Variants of an antibody Fv against a bacterial cupin

The target is a bacterial protein of the quercetin dioxygenase-like cupin family.

Target sequence: MDTLIRRAEARRTTTPNATMTTFASPTQGASRQALWRVEMAPGAAGPDHVMAGEQIWAVVAGAARVEVAGEVADLGPGDTLVLPAGVLRRIHADADRGLEAVVTGPGDDTASGPGREPVVPPWIA

Starting heavy and light chains, each numbered sequentially: VH: EVQLVQSGAEVKKPGASVKVSCKASGYTFRGYPMHWVRQAPGQGLEWIGGILISFSESFYRRKFQGRVTMTADTSTSTVYMELSSLRSEDTAVYYCARLKDKSDSGFGYWGQGTLVTVSS VL: DVQVTQSPSSLSASVGDRVTITCRSSQSLLDPDGNNYLSWYLHKPGKAPQLLIYEASNRASGVPDRFSGSGSGTDFTLTISSLQPEDFATYYCQQLYELPWTFGQGTKVEIK

Predicted starting complex, target first:
């Protein structure tokens, strides 16, 4: 059935800071929401960025320090963080354990940085 | 139809820089990273790096770190690769390449190649 | 870094021959979801490389049925079931599991 997405059909996007595995999105199951796994190697850090929509991060393994709106959240397995729309954030994977998280948000969500036009990241689209 | 069209051949002296362009058409330019691959005479293919155009975030193979810069101009749908401090071993055909789809499933689209010759 | 090594480095064959090229990875290319991030390319002088096989076993669009890929983890094979005149070229495997992405050294298939 078109709404069942098998494990082997997930699509993978690798960046220097993270590997994203998309389970569902507008182009993968015709969903208005996106769902993906983020894997970050020990000590990896993502960029400072803003998302137009809300995201929910559920930590599966490892740990992270998240800078959000000028504050810091420390996350471990089983923790869930809601990242509000429009707020600057940066994700730091644990130096020893790295990070594995499952993330969801709007399928038309956009990422931006200082002075840059918004764009839907490949792993969300 | 996806097309990647590169700038023409270049002849450079050691120590100079070269900037190769890759104009993309037929798809949403900002929706895919652009990668660069080269082949020196008698050698295999070598991945140089790529640029995540949506974030203007470039990433390079370590051996090129500090000598290569990749940029994009979204108004012209063009990616540039600049390689500085050229050496004779940088003589190669340089290709831009885009992944087949939004997954890391292989380079499905390639530019025609740009020969860069570094000679004294 | 993940290294991939091809065997043989070159071979001579006749039209109609079955050709087998192997690619061995220094690390598993199998991700947690059961996909192998290994691609195969055909490359002729003066032309851009052409993607033949993606994710170890899937034929790219427009690639003839005589090309097939197999293998998992660290050992992969490209097979050409009946070599055609246009198949005399250099073939490369590539891993896309971990940056930096790396290619095999190439296998040149020459006419006998």
């Amino acid at each position: 059935m078109d709404t069942l997405i098998r494990r082997a059909e997930a699509r993978r996007t690798t960046t220097p800071n993270a590997t994203m595995t998309t389970f569902a999105s507008p182009t993968q199951g015709a969903s208005r929401q996106a769902l993906w796994r983020v894997e970050m190697a020990p000590g990896a850090a993502g960029p400072d960025h803003v998302m137009a929509g809300e995201q929910i991060w559920a930590v599966v393994a490892g740990a992270a320090r998240v800078e959000v709106a000028g504050e810091v959240a420390d996350l471990g397995p089983g923790d869930t963080l809601v990242l509000p729309a429009g707020v600057l954030r940066r994700i730091h994977a644990d130096a020893d354990r790295g990070l594995e998280a499952v993330v969801t948000g709007p399928g038309d969500d956009t990422a931006s940085g200082p002075g840059r036009e918004p764009v839907v990241p490949p792993w969300i689209a | 139809e996806v097309q990647l069209v590169q700038s023409g051949a270049e002849v450079k002296k050691p120590g100079a820089s070269v900037k190769v362009s890759c104009k993309a058409s037929g798809y949403t330019f900002r929706g895919y990273p652009m990668h660069w691959v080269r082949q020196a005479p008698g050698q295999g293919l070598e991945w140089i790096g790529g640029i995540l155009i949506s974030f203007s975030e470039s990433f390079y193979r370590r051996k090129f770190q500090g000598r290569v810069t990749m940029t994009a101009d979204t108004s012209t749908s063009t990616v540039y690769m600049e390689l500085s401090s050229l050496r004779s071993e940088d003589t190669a055909v340089y290709y831009c390449a885009r992944l087949k789809d939004k997954s890391d499933s292989g380079f499905g689209y390639w530019g025609q190649g740009t020969l860069v010759t570094v000679s004294s | 870094d993940v290294q991939v090594t091809q065997s043989p480095s070159s071979l001579s064959a006749s039209v109609g021959d079955r050709v087998t090229i192997t690619c061995r990875s220094s690390q598993s290319l199998l991700d947690p979801d059961g996909n192998n991030y290994l691609s195969w390319y055909l490359h002729k002088p003066g032309k851009a490389p052409q993607l033949l096989i993606y994710e170890a076993s899937n034929r790219a669009s427009g690639v003839p049925d005589r090309f097939s890929g197999s293998g998992s983890g660290t050992d992969f094979t490209l097979t050409i079931s009946s070599l055609q005149p246009e198949d005399f070229a250099t073939y490369y495997c590539q891993q896309l599991y971990e940056l930096p992405w790396t290619f095999g050294q190439g296998t040149k298939v020459e006419i006998k």

All structures and effects on binding described here are computed predictions, and none has been measured.

If heavy Arg30Gly and light Leu99Asp are engineered into the starting design, the target is predicted to find it a looser partner. In that design, which stays the template for further mutations, heavy Arg30 forms a salt bridge with target Glu117 and rests on Val119, while light Leu99 lies against target Thr14, Thr15 and Pro16. The variant cannot be placed reliably, and the cost could come from either mutation.

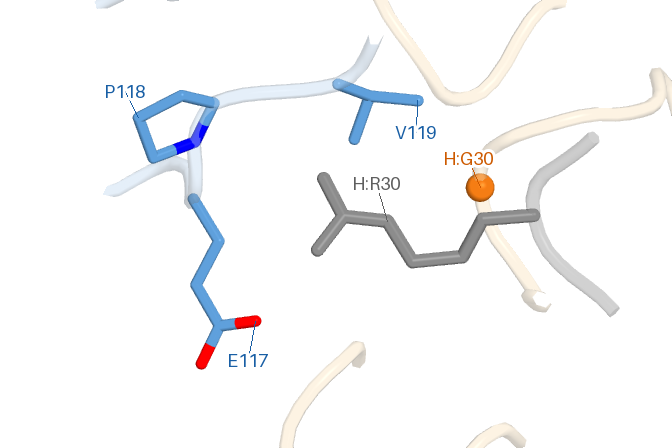
Heavy Arg30Gly, with the old side chain in gray, the new residue in orange and target Glu117, Pro118 and Val119 in blue. Only one of the repeated predictions is pictured each time, with dashes for its possible hydrogen bonds; the text counts only contacts that most of the models share.

With heavy Leu52Asn, predicted binding comes out far weaker than for the template. This CDR-H2 leucine only grazes target Thr15 and Trp123, and the variant has no dependable bound structure, so the contacts do not explain so large a loss.

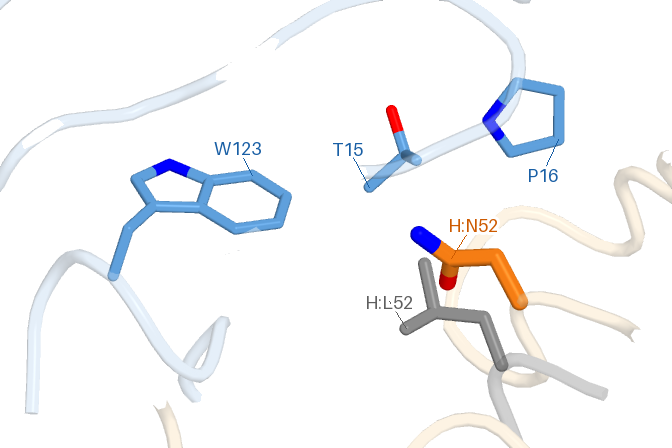
Heavy Leu52Asn, with target Thr15, Pro16 and Trp123.

Following heavy Asp104Asn, the binder is expected to hold the target far less tightly. The CDR-H3 aspartate pairs its backbone with that of target Arg12, sits against Thr13 and hydrogen-bonds to both backbone and side chain of Thr14. Asparagine keeps the size but removes the charge and turns an acceptor into a donor. That probably upsets this network, though the variant's own contacts are uncertain.

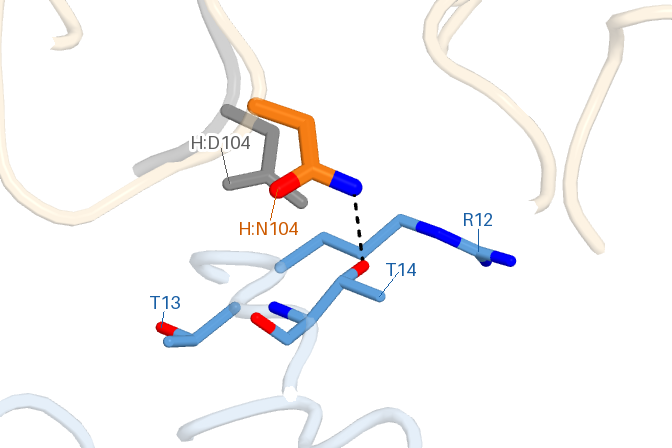
Heavy Asp104Asn, with target Arg12, Thr13 and Thr14.

If light Pro32Arg is introduced, the target is predicted to find the binder a tighter partner. Proline offers only a backbone hydrogen bond to target Arg7. Arginine keeps it and reaches from CDR-L1 to form salt bridges with target Glu39 and Glu100, which apparently outweigh lying against the positive target Arg37. Heavy Leu52 also settles onto target Trp123. This variant becomes the template.

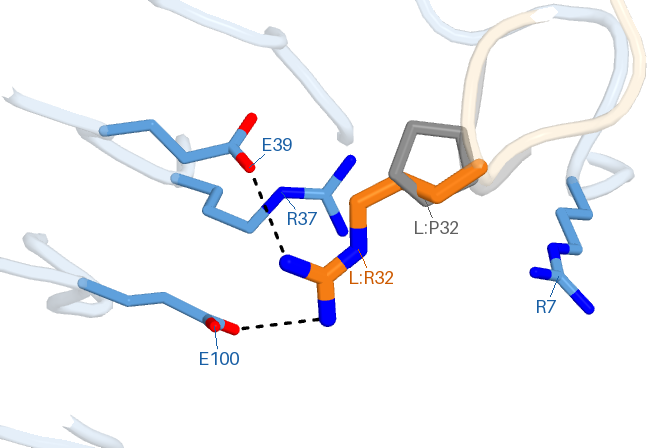
Light Pro32Arg, with target Arg7, Arg37, Glu39 and Glu100.

With heavy Arg30Leu and light Tyr97Lys, computed binding comes out about equal to that of the template, which is kept. Heavy Leu30 still touches target Val119 but gives up the salt bridge to Glu117 and a hydrogen bond to the Pro118 backbone. Light Lys97 retains the backbone hydrogen bond to target Arg12 without the ring's packing. New contacts, from heavy Phe55 to target Pro47 and His49 and from heavy Lys102 to target Pro122, may compensate.

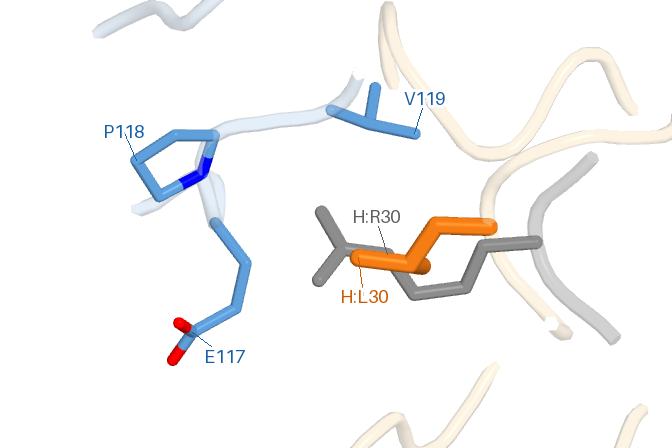
Heavy Arg30Leu, with target Glu117, Pro118 and Val119.

Following heavy Ser58Thr, the binder is expected to bind about as tightly as the template, so serine stays. Serine has no consistent contact with the target, and threonine merely brushes target Pro16. Small gains at heavy Phe55 and Lys102 bring no evident benefit.

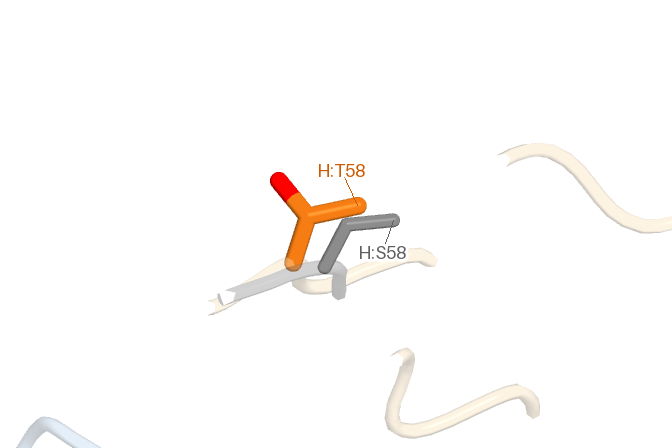
Heavy Ser58Thr, with no target residue near enough to be drawn.

If heavy Leu52Phe is built in, predicted affinity is essentially unchanged, and leucine is retained. The ring trades leucine's contacts with target Pro122 and Trp123 for others with Thr13 and Thr15. Set beside the asparagine variant, this suggests that the position needs a hydrophobic side chain more than a particular shape.

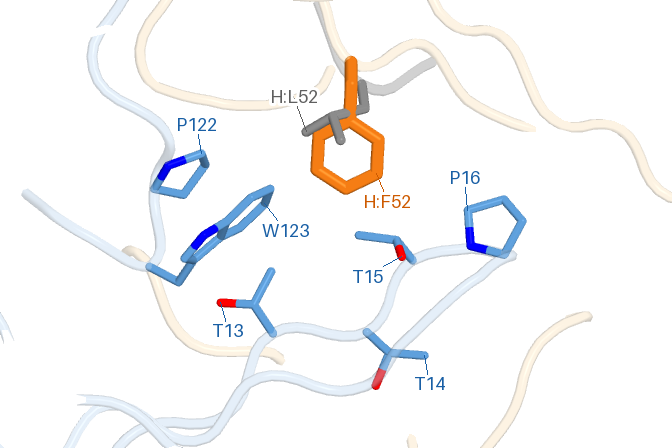
Heavy Leu52Phe, with target Thr13, Thr15, Pro122 and Trp123.

With heavy Ser54Glu, modelled binding comes out level with the template, and the mutation is set aside. Glutamate lies on target Val119 as serine does, and its backbone adds a hydrogen bond to target Arg116. That gain may be cancelled as heavy Leu52 leaves target Pro122 and Trp123 and heavy Phe55 leaves target Pro121.

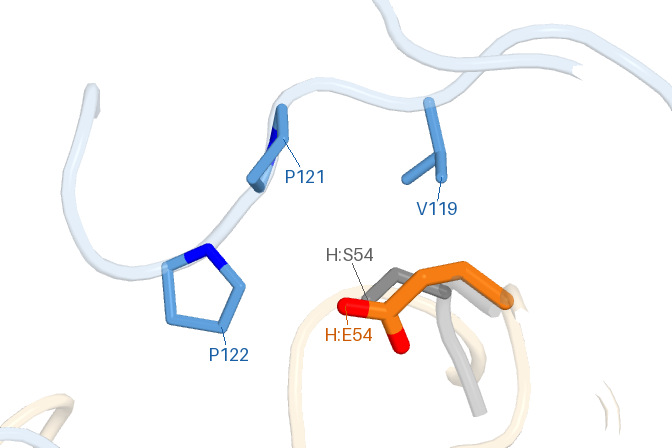
Heavy Ser54Glu, with target Val119, Pro121 and Pro122.

Following heavy Ser54Leu, the binder is predicted to bind more tightly. Where serine meets only target Val119, leucine also covers Pro121 and Trp123, a nonpolar patch that plausibly suits it better than serine or glutamate. Its neighbours shift too: heavy Leu52 moves from target Pro122 and Trp123 to Thr15, and heavy Phe55 from target Pro121 to Pro47 and His49. The mutation joins light Arg32 in the template.

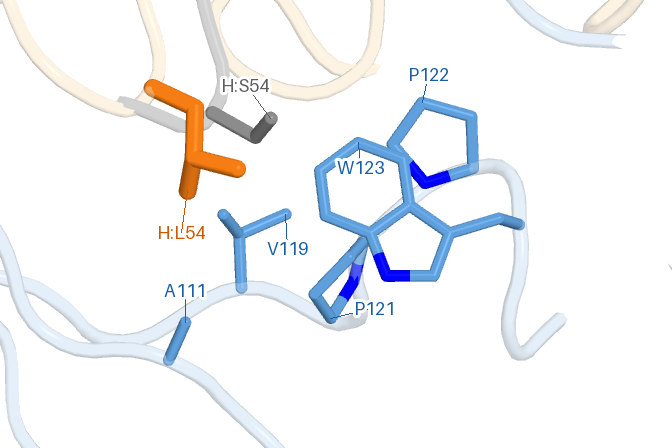
Heavy Ser54Leu, with target Ala111, Val119, Pro121 and Trp123.

If heavy Arg30Ala and light Asp33Tyr are engineered in together, the target is expected to find a tighter partner. Heavy Ala30 stays on target Val119 and lets go of Glu117. Light Asp33 forms salt bridges with target Arg7 and Arg37, whereas tyrosine spreads over target Arg7, Ala10, Thr21 and Phe23 and hydrogen-bonds to Arg37. The broader packing may repay the lost charge pairs, but neither mutation is tested alone. Both enter the template.

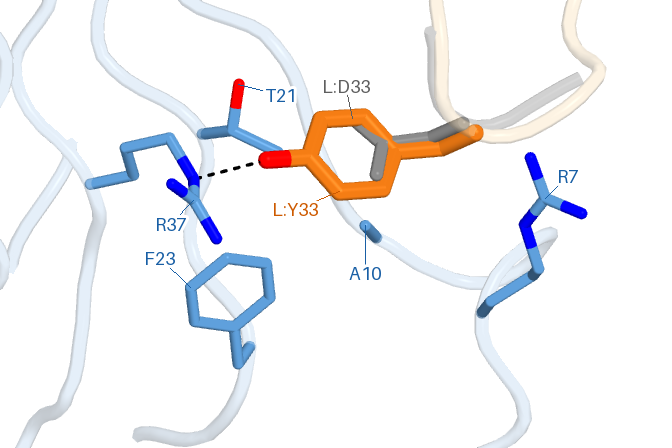
Light Asp33Tyr, with target Arg7, Ala10, Thr21, Phe23 and Arg37.

With light Arg32Gln, computed binding comes out weaker than for the template. Glutamine preserves the backbone hydrogen bond to target Arg7 but loses the salt bridges to Glu39 and Glu100 and the contact with Arg37. Polarity without charge seems insufficient here, even with a new hydrogen bond from heavy Ser56 to target Arg116.

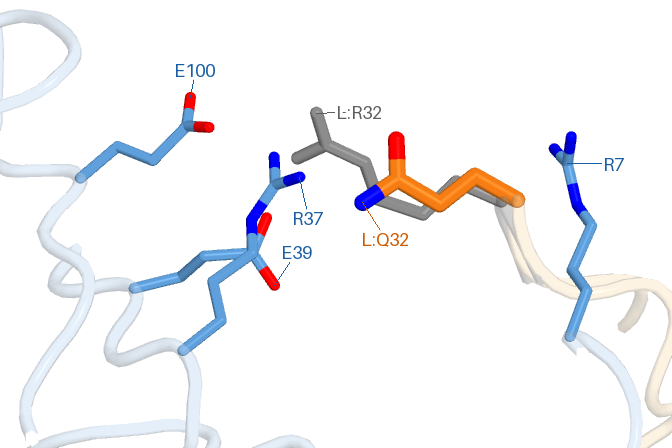
Light Arg32Gln, with target Arg7, Arg37, Glu39 and Glu100.

Following heavy Phe55Leu, the binder is predicted to bind less tightly. The phenyl ring spans target Pro47, His49, Ala111 and Trp123, of which leucine reaches only Pro47. Light Arg32 also slips off target Arg37. Both side chains are hydrophobic, so the ring's breadth is probably what this site rewards.

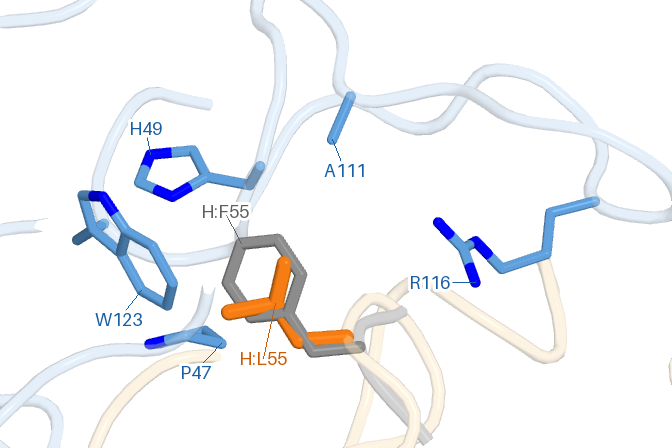
Heavy Phe55Leu, with target Pro47, His49, Ala111 and Trp123.

If heavy Lys102Arg and light Asn35Asp are introduced, modelled affinity hardly moves, and neither is carried forward. Arginine reproduces lysine's backbone hydrogen bond to target Thr13 and its contacts with Pro122 and Ala125. Light Asp35 remains against target Ala8 but loses the hydrogen bond to its backbone, consistent with removing the amide donor. Elsewhere, light Trp101 meets target Thr14 and light Tyr33 leaves target Ala10.

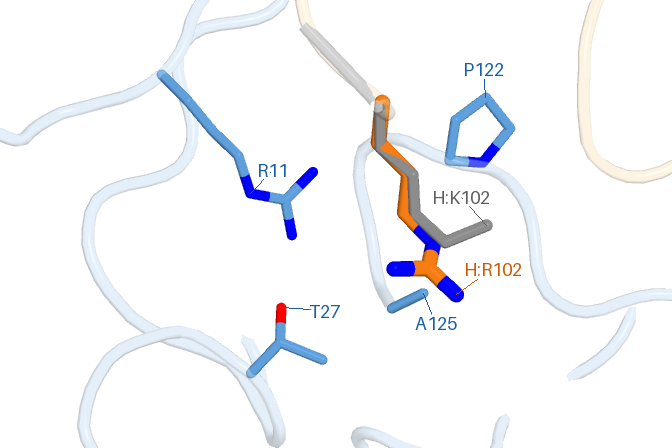
Heavy Lys102Arg, with target Arg11, Thr27, Pro122 and Ala125.

With light Arg32Leu, predicted binding comes out weaker than for the template. Leucine only skims target Arg7 and Arg37 and cannot pair with the glutamates. Target Arg12 also loses a salt bridge from heavy Asp104 and a hydrogen bond from the backbone of light Leu96. Proline, glutamine and leucine all trail arginine, which points to its positive charge and reach.

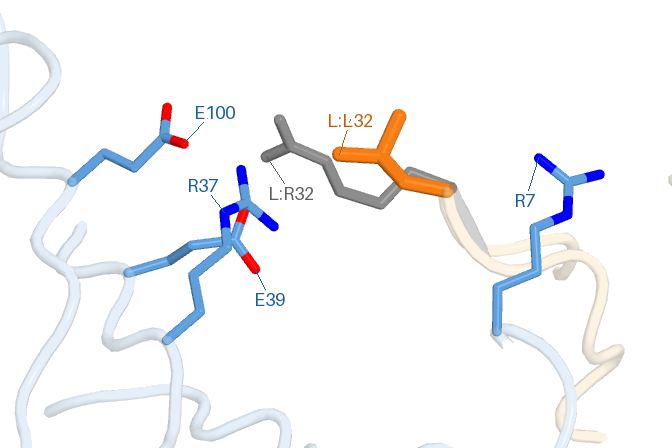
Light Arg32Leu, with target Arg7, Arg37, Glu39 and Glu100.

Following light Tyr97Gln, the binder is expected to bind about as tightly as the template, which keeps its tyrosine. The CDR-L3 backbone still bonds to target Arg12, and a side-chain hydrogen bond to that residue replaces the ring's packing. Tyrosine, lysine and glutamine all preserve the backbone bond, which may explain the tolerance.

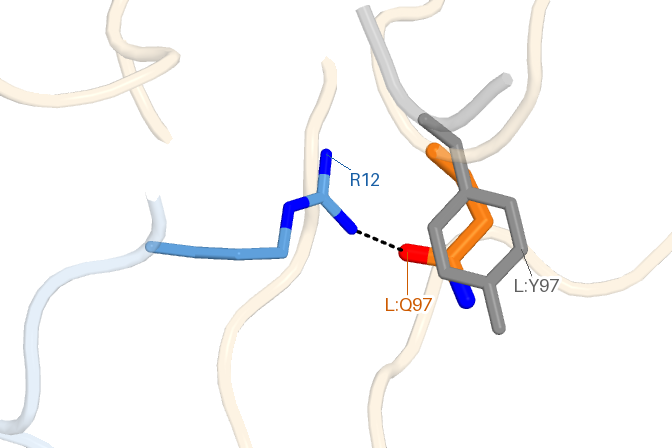
Light Tyr97Gln, with target Arg12.

If light Gly34Asp is built in, the target is predicted to find much the same partner, and glycine stays. Glycine scarcely meets target Arg7, while aspartate forms a salt bridge with it. The cost of stripping water from the charges may offset their attraction, but the contacts alone do not settle this.

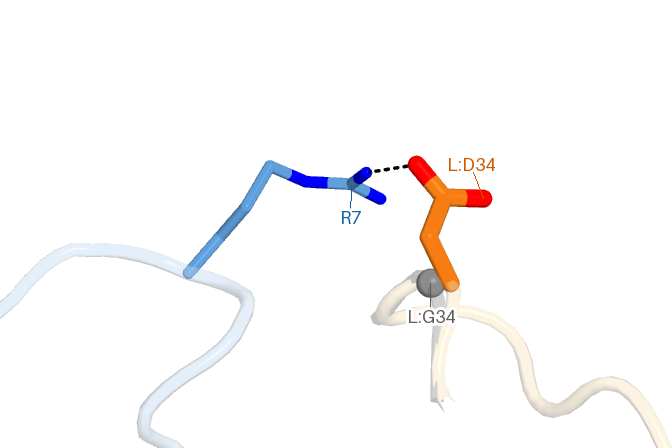
Light Gly34Asp, with target Arg7.

With light Tyr33Ser and light Tyr37Arg, computed binding comes out about equal to that of the template, and neither is adopted. Light Ser33 keeps only the contact with target Arg7. Light Arg37 lies against target Arg12 as tyrosine does, but brings like charges together. These apparent costs may be balanced elsewhere, as heavy Leu54 meets target Trp123 and both heavy Ser103 and light Asp31 engage target Arg12.

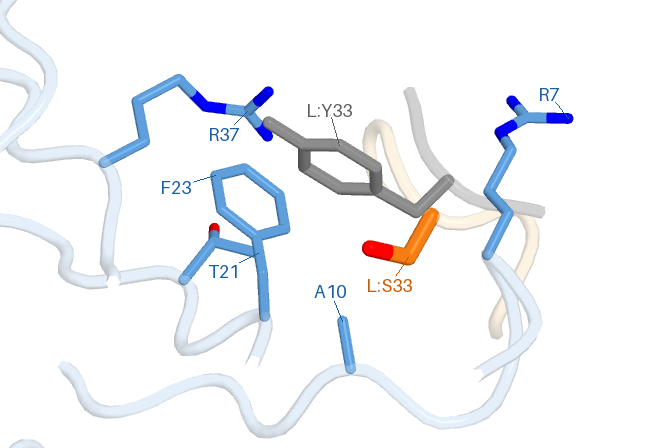
Light Tyr33Ser, with target Arg7, Ala10, Thr21, Phe23 and Arg37.

The best design overall carries heavy Arg30Ala and Ser54Leu with light Pro32Arg and Asp33Tyr. Its interface is modelled with confidence, and its predicted binding is far stronger than that of the starting design.

Final sequences: VH: EVQLVQSGAEVKKPGASVKVSCKASGYTFAGYPMHWVRQAPGQGLEWIGGILILFSESFYRRKFQGRVTMTADTSTSTVYMELSSLRSEDTAVYYCARLKDKSDSGFGYWGQGTLVTVSS VL: DVQVTQSPSSLSASVGDRVTITCRSSQSLLDRYGNNYLSWYLHKPGKAPQLLIYEASNRASGVPDRFSGSGSGTDFTLTISSLQPEDFATYYCQQLYELPWTFGQGTKVEIK

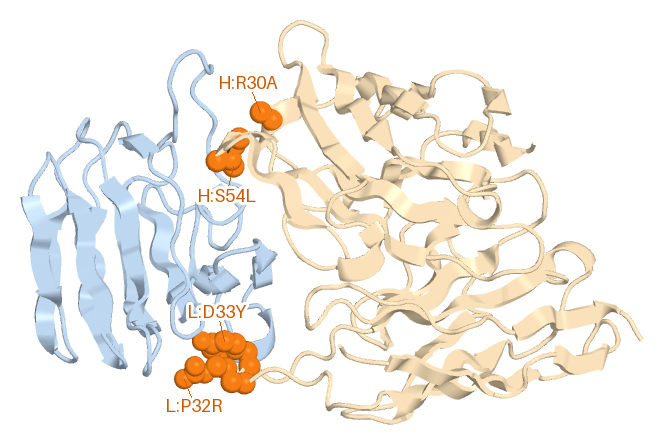
The whole final complex, with the target in pale blue, the binder in pale orange and side chains that differ from the start as orange spheres.

The predictions favor a binder that holds this target in three places. In CDR-H3, heavy position 104 calls for aspartate against target Arg12 to Thr14, where even asparagine is very costly. In CDR-L1, light position 32 calls for arginine to reach target Glu39 and Glu100. In CDR-H2, the preference is hydrophobic: leucine or phenylalanine at heavy 52, leucine at heavy 54 over target Ala111, Val119 and Pro121, and phenylalanine at heavy 55 among target Pro47, His49 and Trp123.

Light Tyr33 and heavy Ala30 are favored as a pair, although the tyrosine can give way to serine when light Arg37 accompanies it. Heavy 58 and light 34 and 97 accept the substitutions tried, as do heavy 102 and light 35 together, and an extra hydrogen bond or salt bridge does not necessarily improve predicted binding. The predictions argue against neutralizing heavy 104 or light 32, putting a polar residue like asparagine at heavy 52, removing the ring at heavy 55, and combining glycine at heavy 30 with aspartate at light 99.